User: The target is a single-stranded DNA-binding protein from Pseudonocardiaceae.

Its sequence: MAIGETTVTVVGNISSEVFMKDTHSGSVAGFWLRSNERRYDKESGEWCNGRSLAVRVSCWRRLAENVRDSLSKGDPVVVSGRLYTTEFVTDGQSRTVTELEAQAVGPNLSWCTSGVQRNPRGRNRPDPGHGVGETAEPAMATASAA

The starting minibinder, 73 residues long: SREAEIMRQIERVVDRIARLIDDGDYSPATKAEIARLVRELEALIREVGPDNPKADFYNMYITSIVKGYLRAQ

Predicted structure:
């Protein structure tokens, strides 16, 4: 754990393809996340566009695999994680990249429905009594088509 | 197309880097080879253009995975 890290929650839509690279040392997935504010305009009595945020999201290991298998461009999501800037030098110039390293990603059920398929149990599994019973409906059998 | 050819080269370089990282060798020689491959990868990404979404993902890969590995020792 670091001191001074910035933890954020971003609600929005996946705005790019979800790309993934599998390596022996770990999987990584990446995508852009876009969040658009809506503002109520008192004069018109209507909701209109406000400010927006676009941020690059990285996911690692099991989370990366599950995101790649579960979510696609356009999907409404909630991402919780650490927001940070990385500096590096390319071609003699200093560059910065702002990233959101996800700790959790889930569908935003205000705008969709989703089935849940739990990870296979292992030594690091969550409490087995957390959810409902083991009877799981097939989560969108058609969603298995890649 | 020219873009598809560059992307195939990018993927080959990424795969080479990934294998070196998987070997777990933190020797100066291996870190130097990874650094050379990173420079090659960056040149290819510049050639395909910054607006290519998959190249943007591989740029994140360089920043997040490979730089972390090079700093580990």
């Amino acid at each position: 754990m670091a001191i001074g890290e910035t933890t954020v929650t971003v609600v929005g839509n996946i705005s790019s393809e979800v790309f993934m690279k599998d390596t022996h040392s770990g999987s990584v997935a990446g995508f852009w996340l876009r969040s658009n504010e809506r503002r109520y305009d008192k004069e018109s009595g209507e909701w209109c566009n406000g400010r927006s945020l676009a941020v690059r999201v990285s996911c690692w290991r099991r989370l990366a695999e599950n995101v790649r298998d579960s979510l696609s461009k356009g999907d409404p999501v909630v991402v919780s994680g650490r927001l940070y800037t990385t500096e590096f030098v390319t071609d003699g110039q200093s560059r910065t990249v702002t990233e959101l390293e996800a700790q959790a990603v889930g569908p935003n059920l205000s705008w969709c429905t989703s089935g849940v398929q739990r990870n296979p149990r292992g030594r690091n599994r969550p409490d087995p009594g957390h959810g409902v019973g083991e009877t799981a409906e097939p989560a969108m059998a058609t969603a298995s088509a890649a | 197309s020219r873009e598809a050819e560059i992307m195939r080269q990018i993927e080959r370089v990424v795969d080479r880097i990934a294998r070196l990282i998987d070997d777990g060798d933190y020797s100066p020689a291996t870190k130097a080879e990874i650094a050379r491959l990173v420079r090659e990868l960056e040149a290819l990404i510049r050639e395909v253009g910054p607006d290519n979404p998959k190249a943007d993902f591989y740029n994140m890969y360089i920043t997040s995975i490979v730089k972390g590995y090079l700093r580990a020792q």

What is the site like?

Expert: It is mostly β-strand, with a few loop residues, and mixes aromatic side chains with charged and polar ones. All structures here are computed, so every effect on binding is a prediction rather than a measurement.

User: The first trial is K54H, in the binder's helix 3. What happens?

Expert: The starting design, our initial reference, has no reliable placement on the target, so K54 has no assignable partners. The variant scores below it. Its placement is also uncertain, leaving the cause unclear.

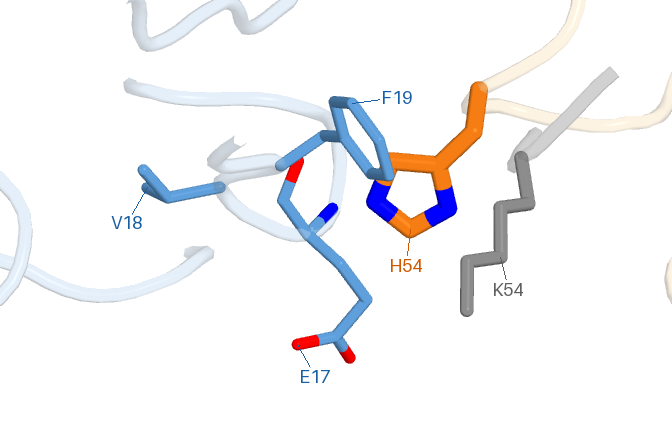
K54H near target E17, V18 and F19, with the old side chain gray, the new one orange and target residues blue. Throughout, dashed lines are the polar contacts of just the one model drawn; some don't hold up in repeat predictions, and the text doesn't count them.

User: What about R46K, in helix 2?

Expert: R46's partners are likewise unknown. Predicted affinity is essentially unchanged. The edit keeps the positive charge, and the binding pose stays unresolved.

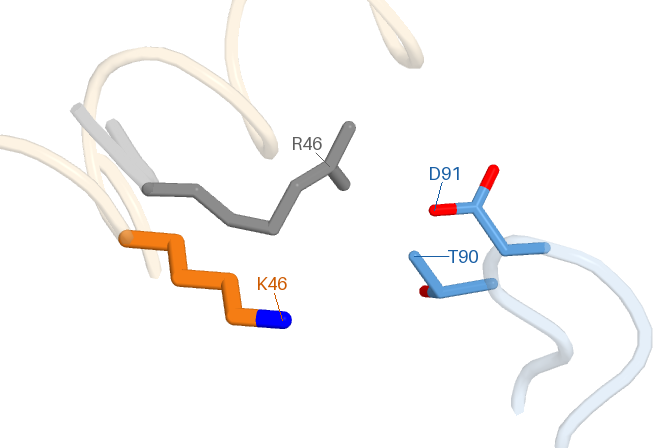
R46K with target T90 and D91.

User: And F57V, in helix 3?

Expert: F57 has no trustworthy contacts in the reference. Valine underperforms in silico. It removes an aromatic ring, but there is no dependable pose to show why that matters.

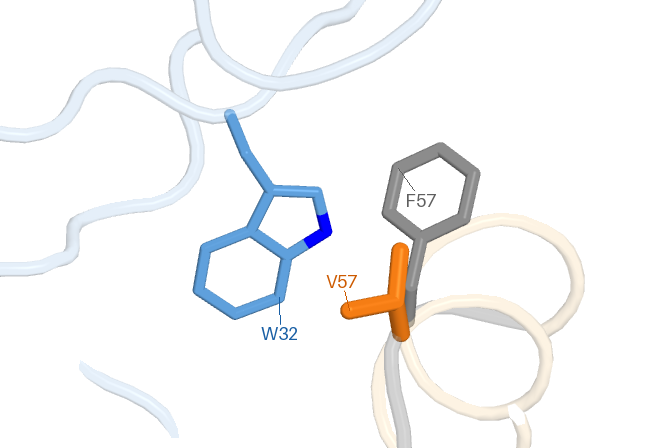
F57V with target W32, the old binder overlaid on the new pose.

User: How does V14W fare in helix 1?

Expert: What V14 touches is uncertain. Predicted affinity decreases, and the much bulkier tryptophan brings no clear binding mode to interpret.

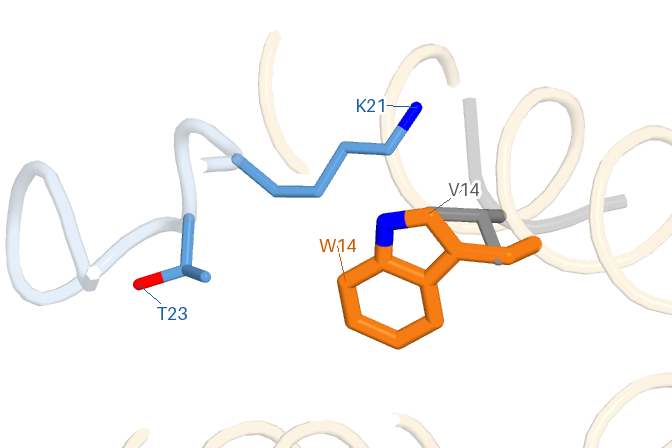
V14W with target K21 and T23.

User: What does M60E do in helix 3?

Expert: M60 cannot be placed against the target either. The edit scores below the reference, again without a settled pose. Putting a charge at a hydrophobic position may be the cost.

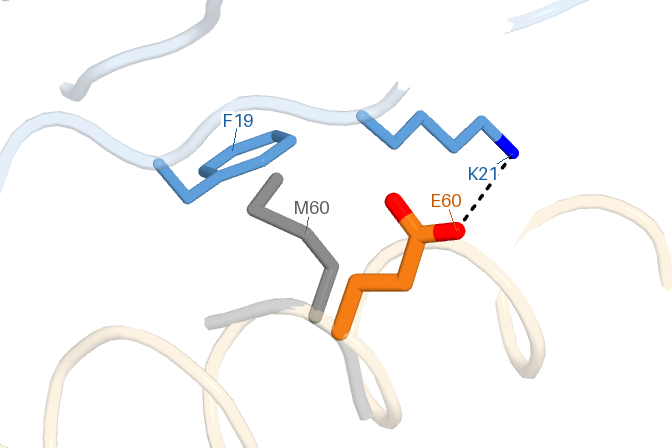
M60E with target F19 and K21, the old binder overlaid on the new pose.

User: And Y61K, next door?

Expert: Y61's contacts are undetermined here. Lysine underperforms in silico. The docking remains ambiguous, so blaming the lost ring is only a guess.

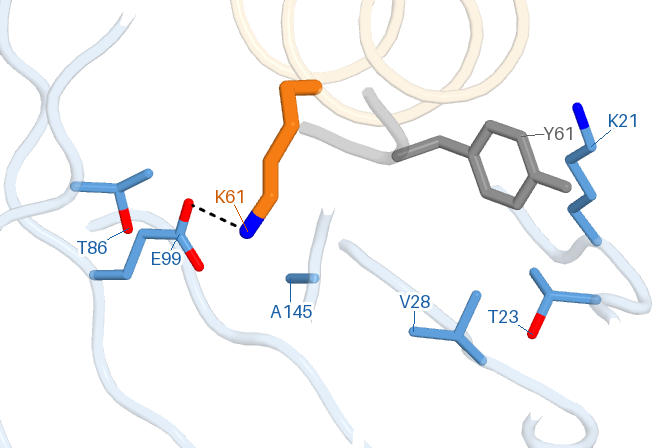
Y61K with target residues including K21, T23 and V28.

User: What comes of A18E, in helix 1?

Expert: A18 has no identifiable partner. Predicted affinity increases, and this variant becomes the reference. The binder now has a credible pose, with E18 forming a salt bridge to target K21. That charge pair, impossible for alanine, probably helps orient the helix.

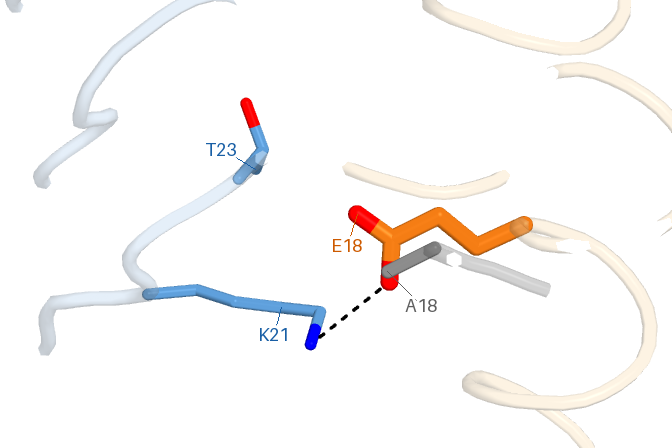
A18E with target K21 and T23.

User: On that background, what about K67F in helix 3?

Expert: K67 only grazes target T86 and E87. The variant scores far above the reference and replaces it. F67 rests against target T86, while binder V38, M60 and T63 gain contacts with target R95, V97 and T86, respectively. A rigid hydrophobic ring seems to seat the binder on these strands better than a flexible, charged chain.

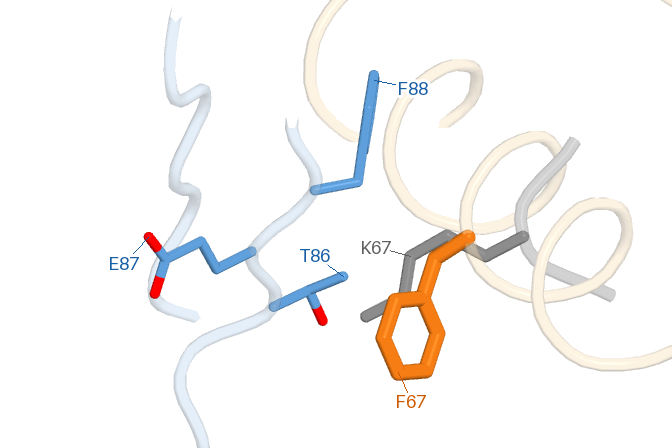
K67F with target T86, E87 and F88.

User: How about D15L, in helix 1?

Expert: D15 makes a salt bridge with target K21. Predicted affinity decreases sharply, and the binder can no longer be placed reliably. This suggests that binder E18 alone is not enough to hold that lysine.

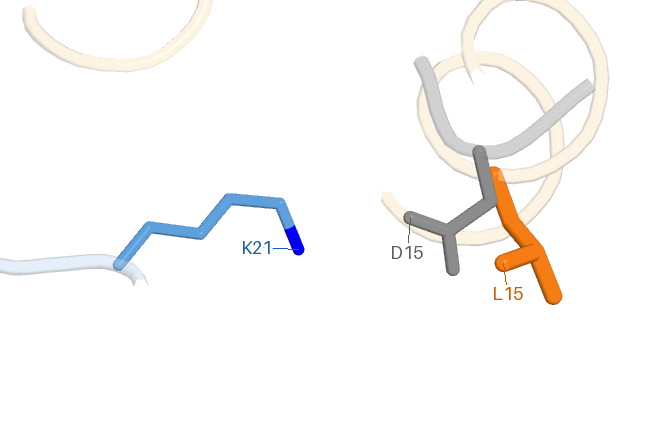
D15L with target K21.

User: What happens with Y61L?

Expert: In this reference, Y61 lies against target K21, T23, V28 and W60. Leucine underperforms in silico. It keeps the other partners but loses W60, although binder E18 gains contact with target T23. Tyrosine's longer, aromatic side chain probably spans this patch better, which also fits Y61K.

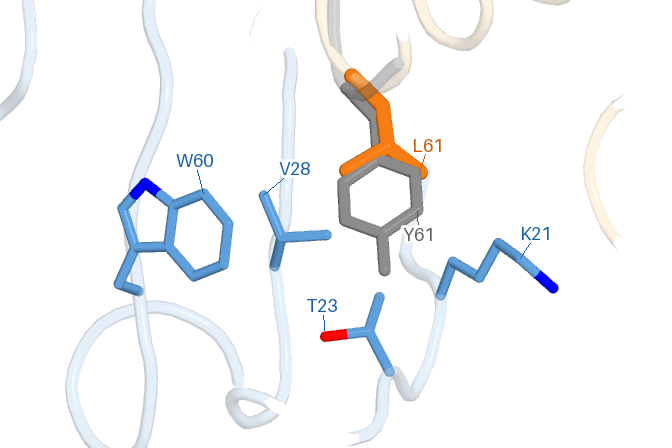
Y61L with target K21, T23, V28 and W60.

User: And D56N, also in helix 3?

Expert: Binder D56 packs against and hydrogen-bonds to target W32, and forms a salt bridge with target R56. The edit scores far below the reference. Asparagine merely brushes both, and binder M60 loses target V97. The two side chains are similar in size, so the missing charge is the likely cause.

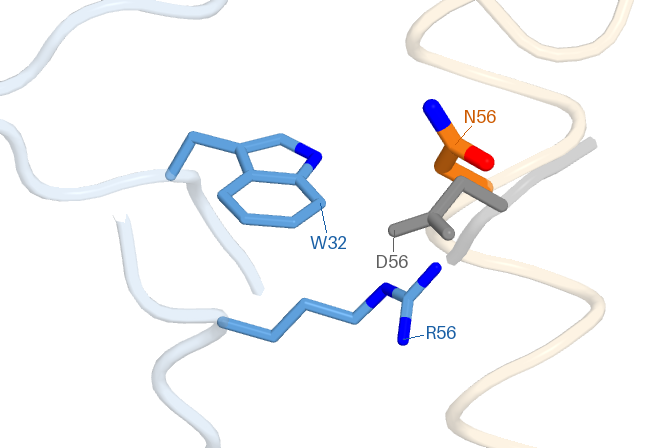
D56N with target W32 and R56.

User: What does E42Y do in helix 2?

Expert: E42 forms a salt bridge with target R95. Predicted affinity decreases steeply. Tyrosine still lies against R95, but binder V38 and M60 lose target R95 and V97, respectively. Ring packing apparently cannot replace the charge pair.

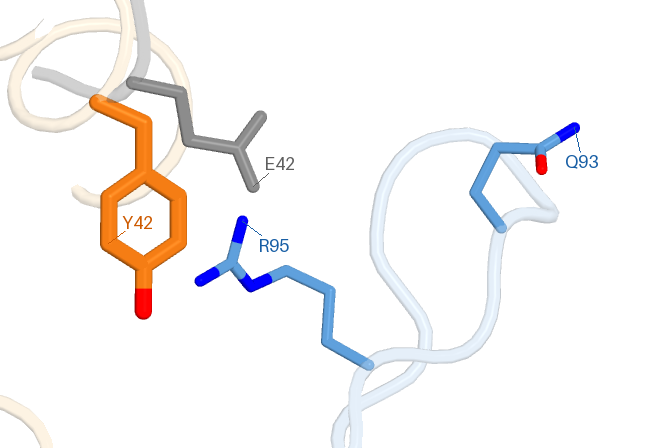
E42Y with target Q93 and R95.

User: How does F57W compare?

Expert: F57 now nestles among target F19, M20, K21, V28, A29 and G30. Tryptophan underperforms badly in silico. It loses A29, and binder M60 and Y61 lose target S58 and W60, though binder E18 adds packing against K21. The larger ring may lift helix 3 off the strands. Together with F57V, this suggests a preference for phenylalanine's size.

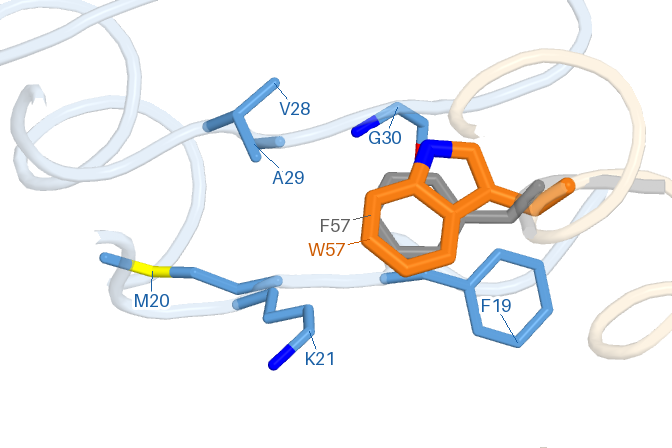
F57W with target F19, M20, K21, V28, A29 and G30.

User: What about E42Q?

Expert: The starting point is again E42's bridge to target R95. Glutamine scores far below the reference. It hydrogen-bonds to target T90 instead, and target D91 switches its salt bridge from binder R39 to R46. Binder V38 and D56 also lose packing against target R95 and W32. Removing the charge appears to shift the wider interface.

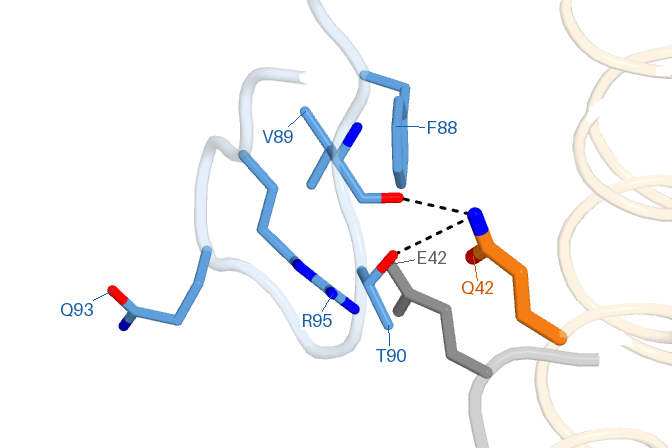
E42Q with target F88, V89, T90, Q93 and R95.

User: And V38L, a turn away in helix 2?

Expert: V38 touches target F88 and R95. Leucine outperforms it in silico and joins A18E/K67F in the reference. L38 packs against target T90 instead, while binder T63 loses target F88. The longer side chain may suit the gap better, though the contacts alone do not explain the gain.

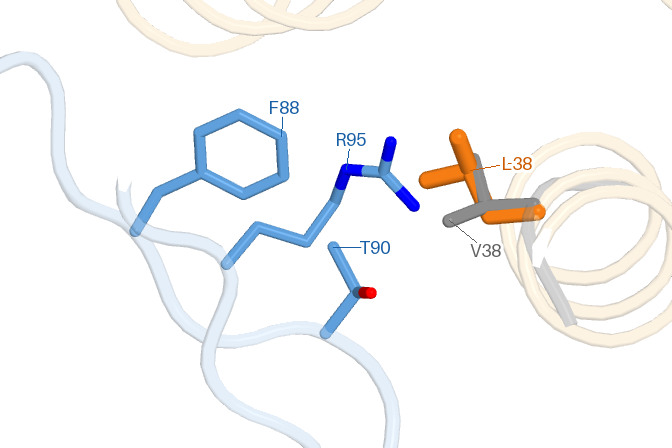
V38L with target F88, T90 and R95.

User: With that in place, what does E42R do?

Expert: E42 now only skims target Q93, S94 and R95. Predicted affinity decreases greatly. Arginine leans on target T90, binder N59 and T63 lose their hydrogen bonds to target R95, and binder M60 loses target V97. The positive charge may repel R95. Like E42Y and E42Q, this points to a preference for an acid here.

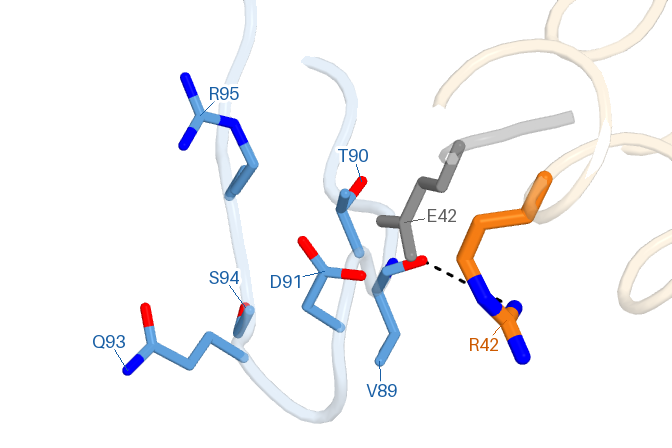
E42R with target residues including T90, Q93, S94 and R95.

User: How does K54M fare?

Expert: K54 lies against target F19. The variant underperforms by a wide margin in silico. Methionine keeps that contact, and binder A35 and R39 gain packing against target D91 and Q93, so the contacts do not account for the drop.

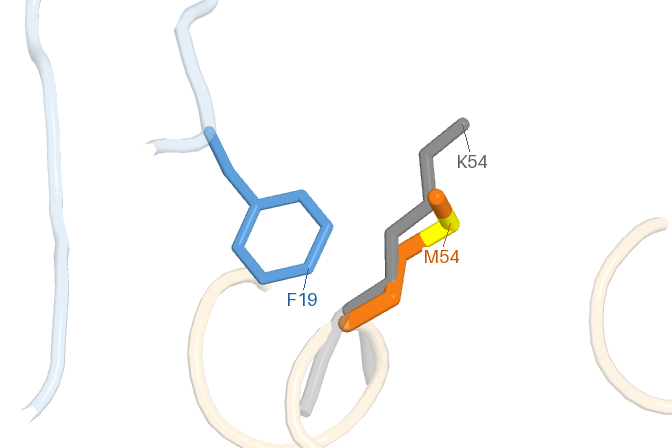
K54M with target F19.

User: What comes of D56V?

Expert: Binder D56 still has its packing and hydrogen bond with target W32 and its salt bridge with target R56. Predicted affinity decreases. Valine packs against both but can form neither polar interaction. As with D56N, the carboxylate seems to matter.

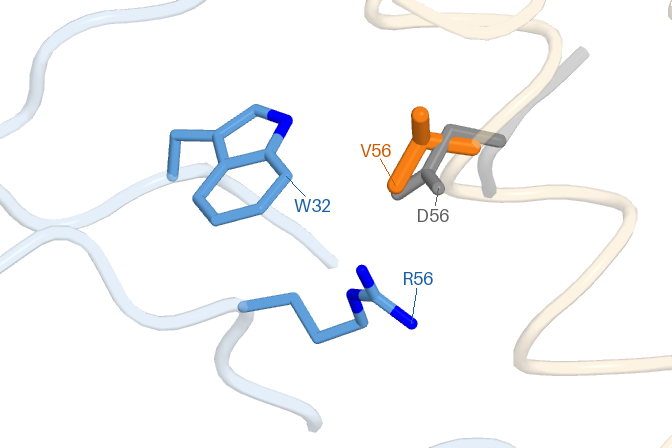
D56V with target W32 and R56.

User: And D22T, in helix 1?

Expert: D22 rests against H24 in a target loop. The edit scores about level with the reference and is not kept. Threonine makes the same contact, suggesting that it depends little on charge.

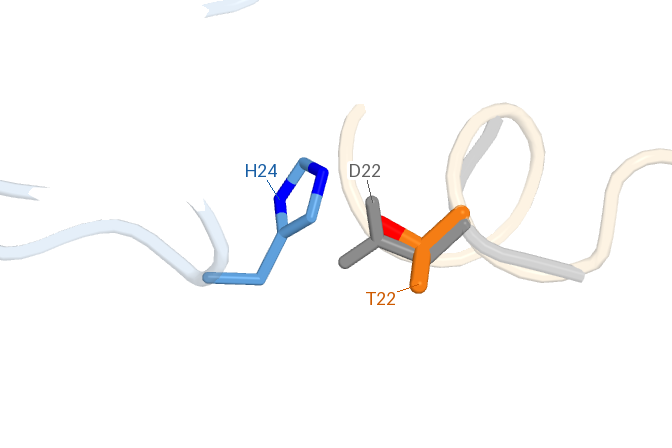
D22T with target H24.

User: Which design ranks highest overall?

Expert: A18E/V38L/K67F, which scores far above the start and has a confidently predicted interface.

Its sequence: SREAEIMRQIERVVDRIERLIDDGDYSPATKAEIARLLRELEALIREVGPDNPKADFYNMYITSIVFGYLRAQ

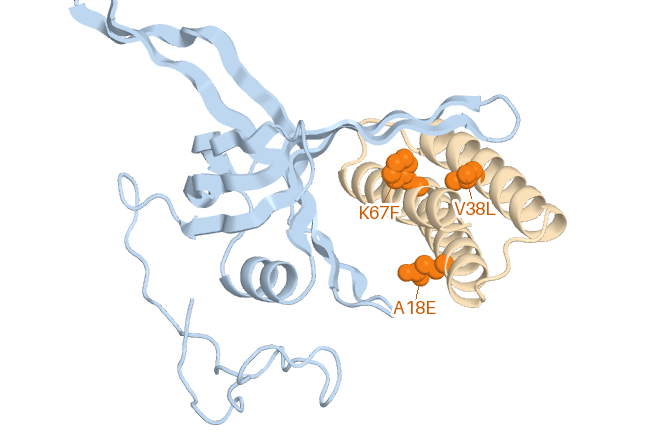
The whole final complex, with the target pale blue, the binder pale orange and side chains that differ from the start as orange spheres.

User: What does this target want from a binder?

Expert: The predictions favor a helix 3 that lays hydrophobic side chains across the strands: F57 in the patch around target F19 and V28, Y61 reaching target W60, M60 against target V97, and F67 on target T86 and F88. On helix 2, leucine is preferred to valine at position 38, beside target T90.

They also favor acids facing the target's basic residues: binder D15 and E18 at target K21, binder D56 at target R56 and neighboring W32, and binder E42 near target R95. In the model, binder N59 and T63 also hydrogen-bond to R95, and binder R39 pairs with target D91, though no trial tests those positions.

The predictions argue against removing those acids, shrinking or enlarging F57, replacing Y61's ring, putting glutamate at position 60, or exchanging K54 for histidine or methionine. Binder position 22 is more forgiving, accepting either aspartate or threonine.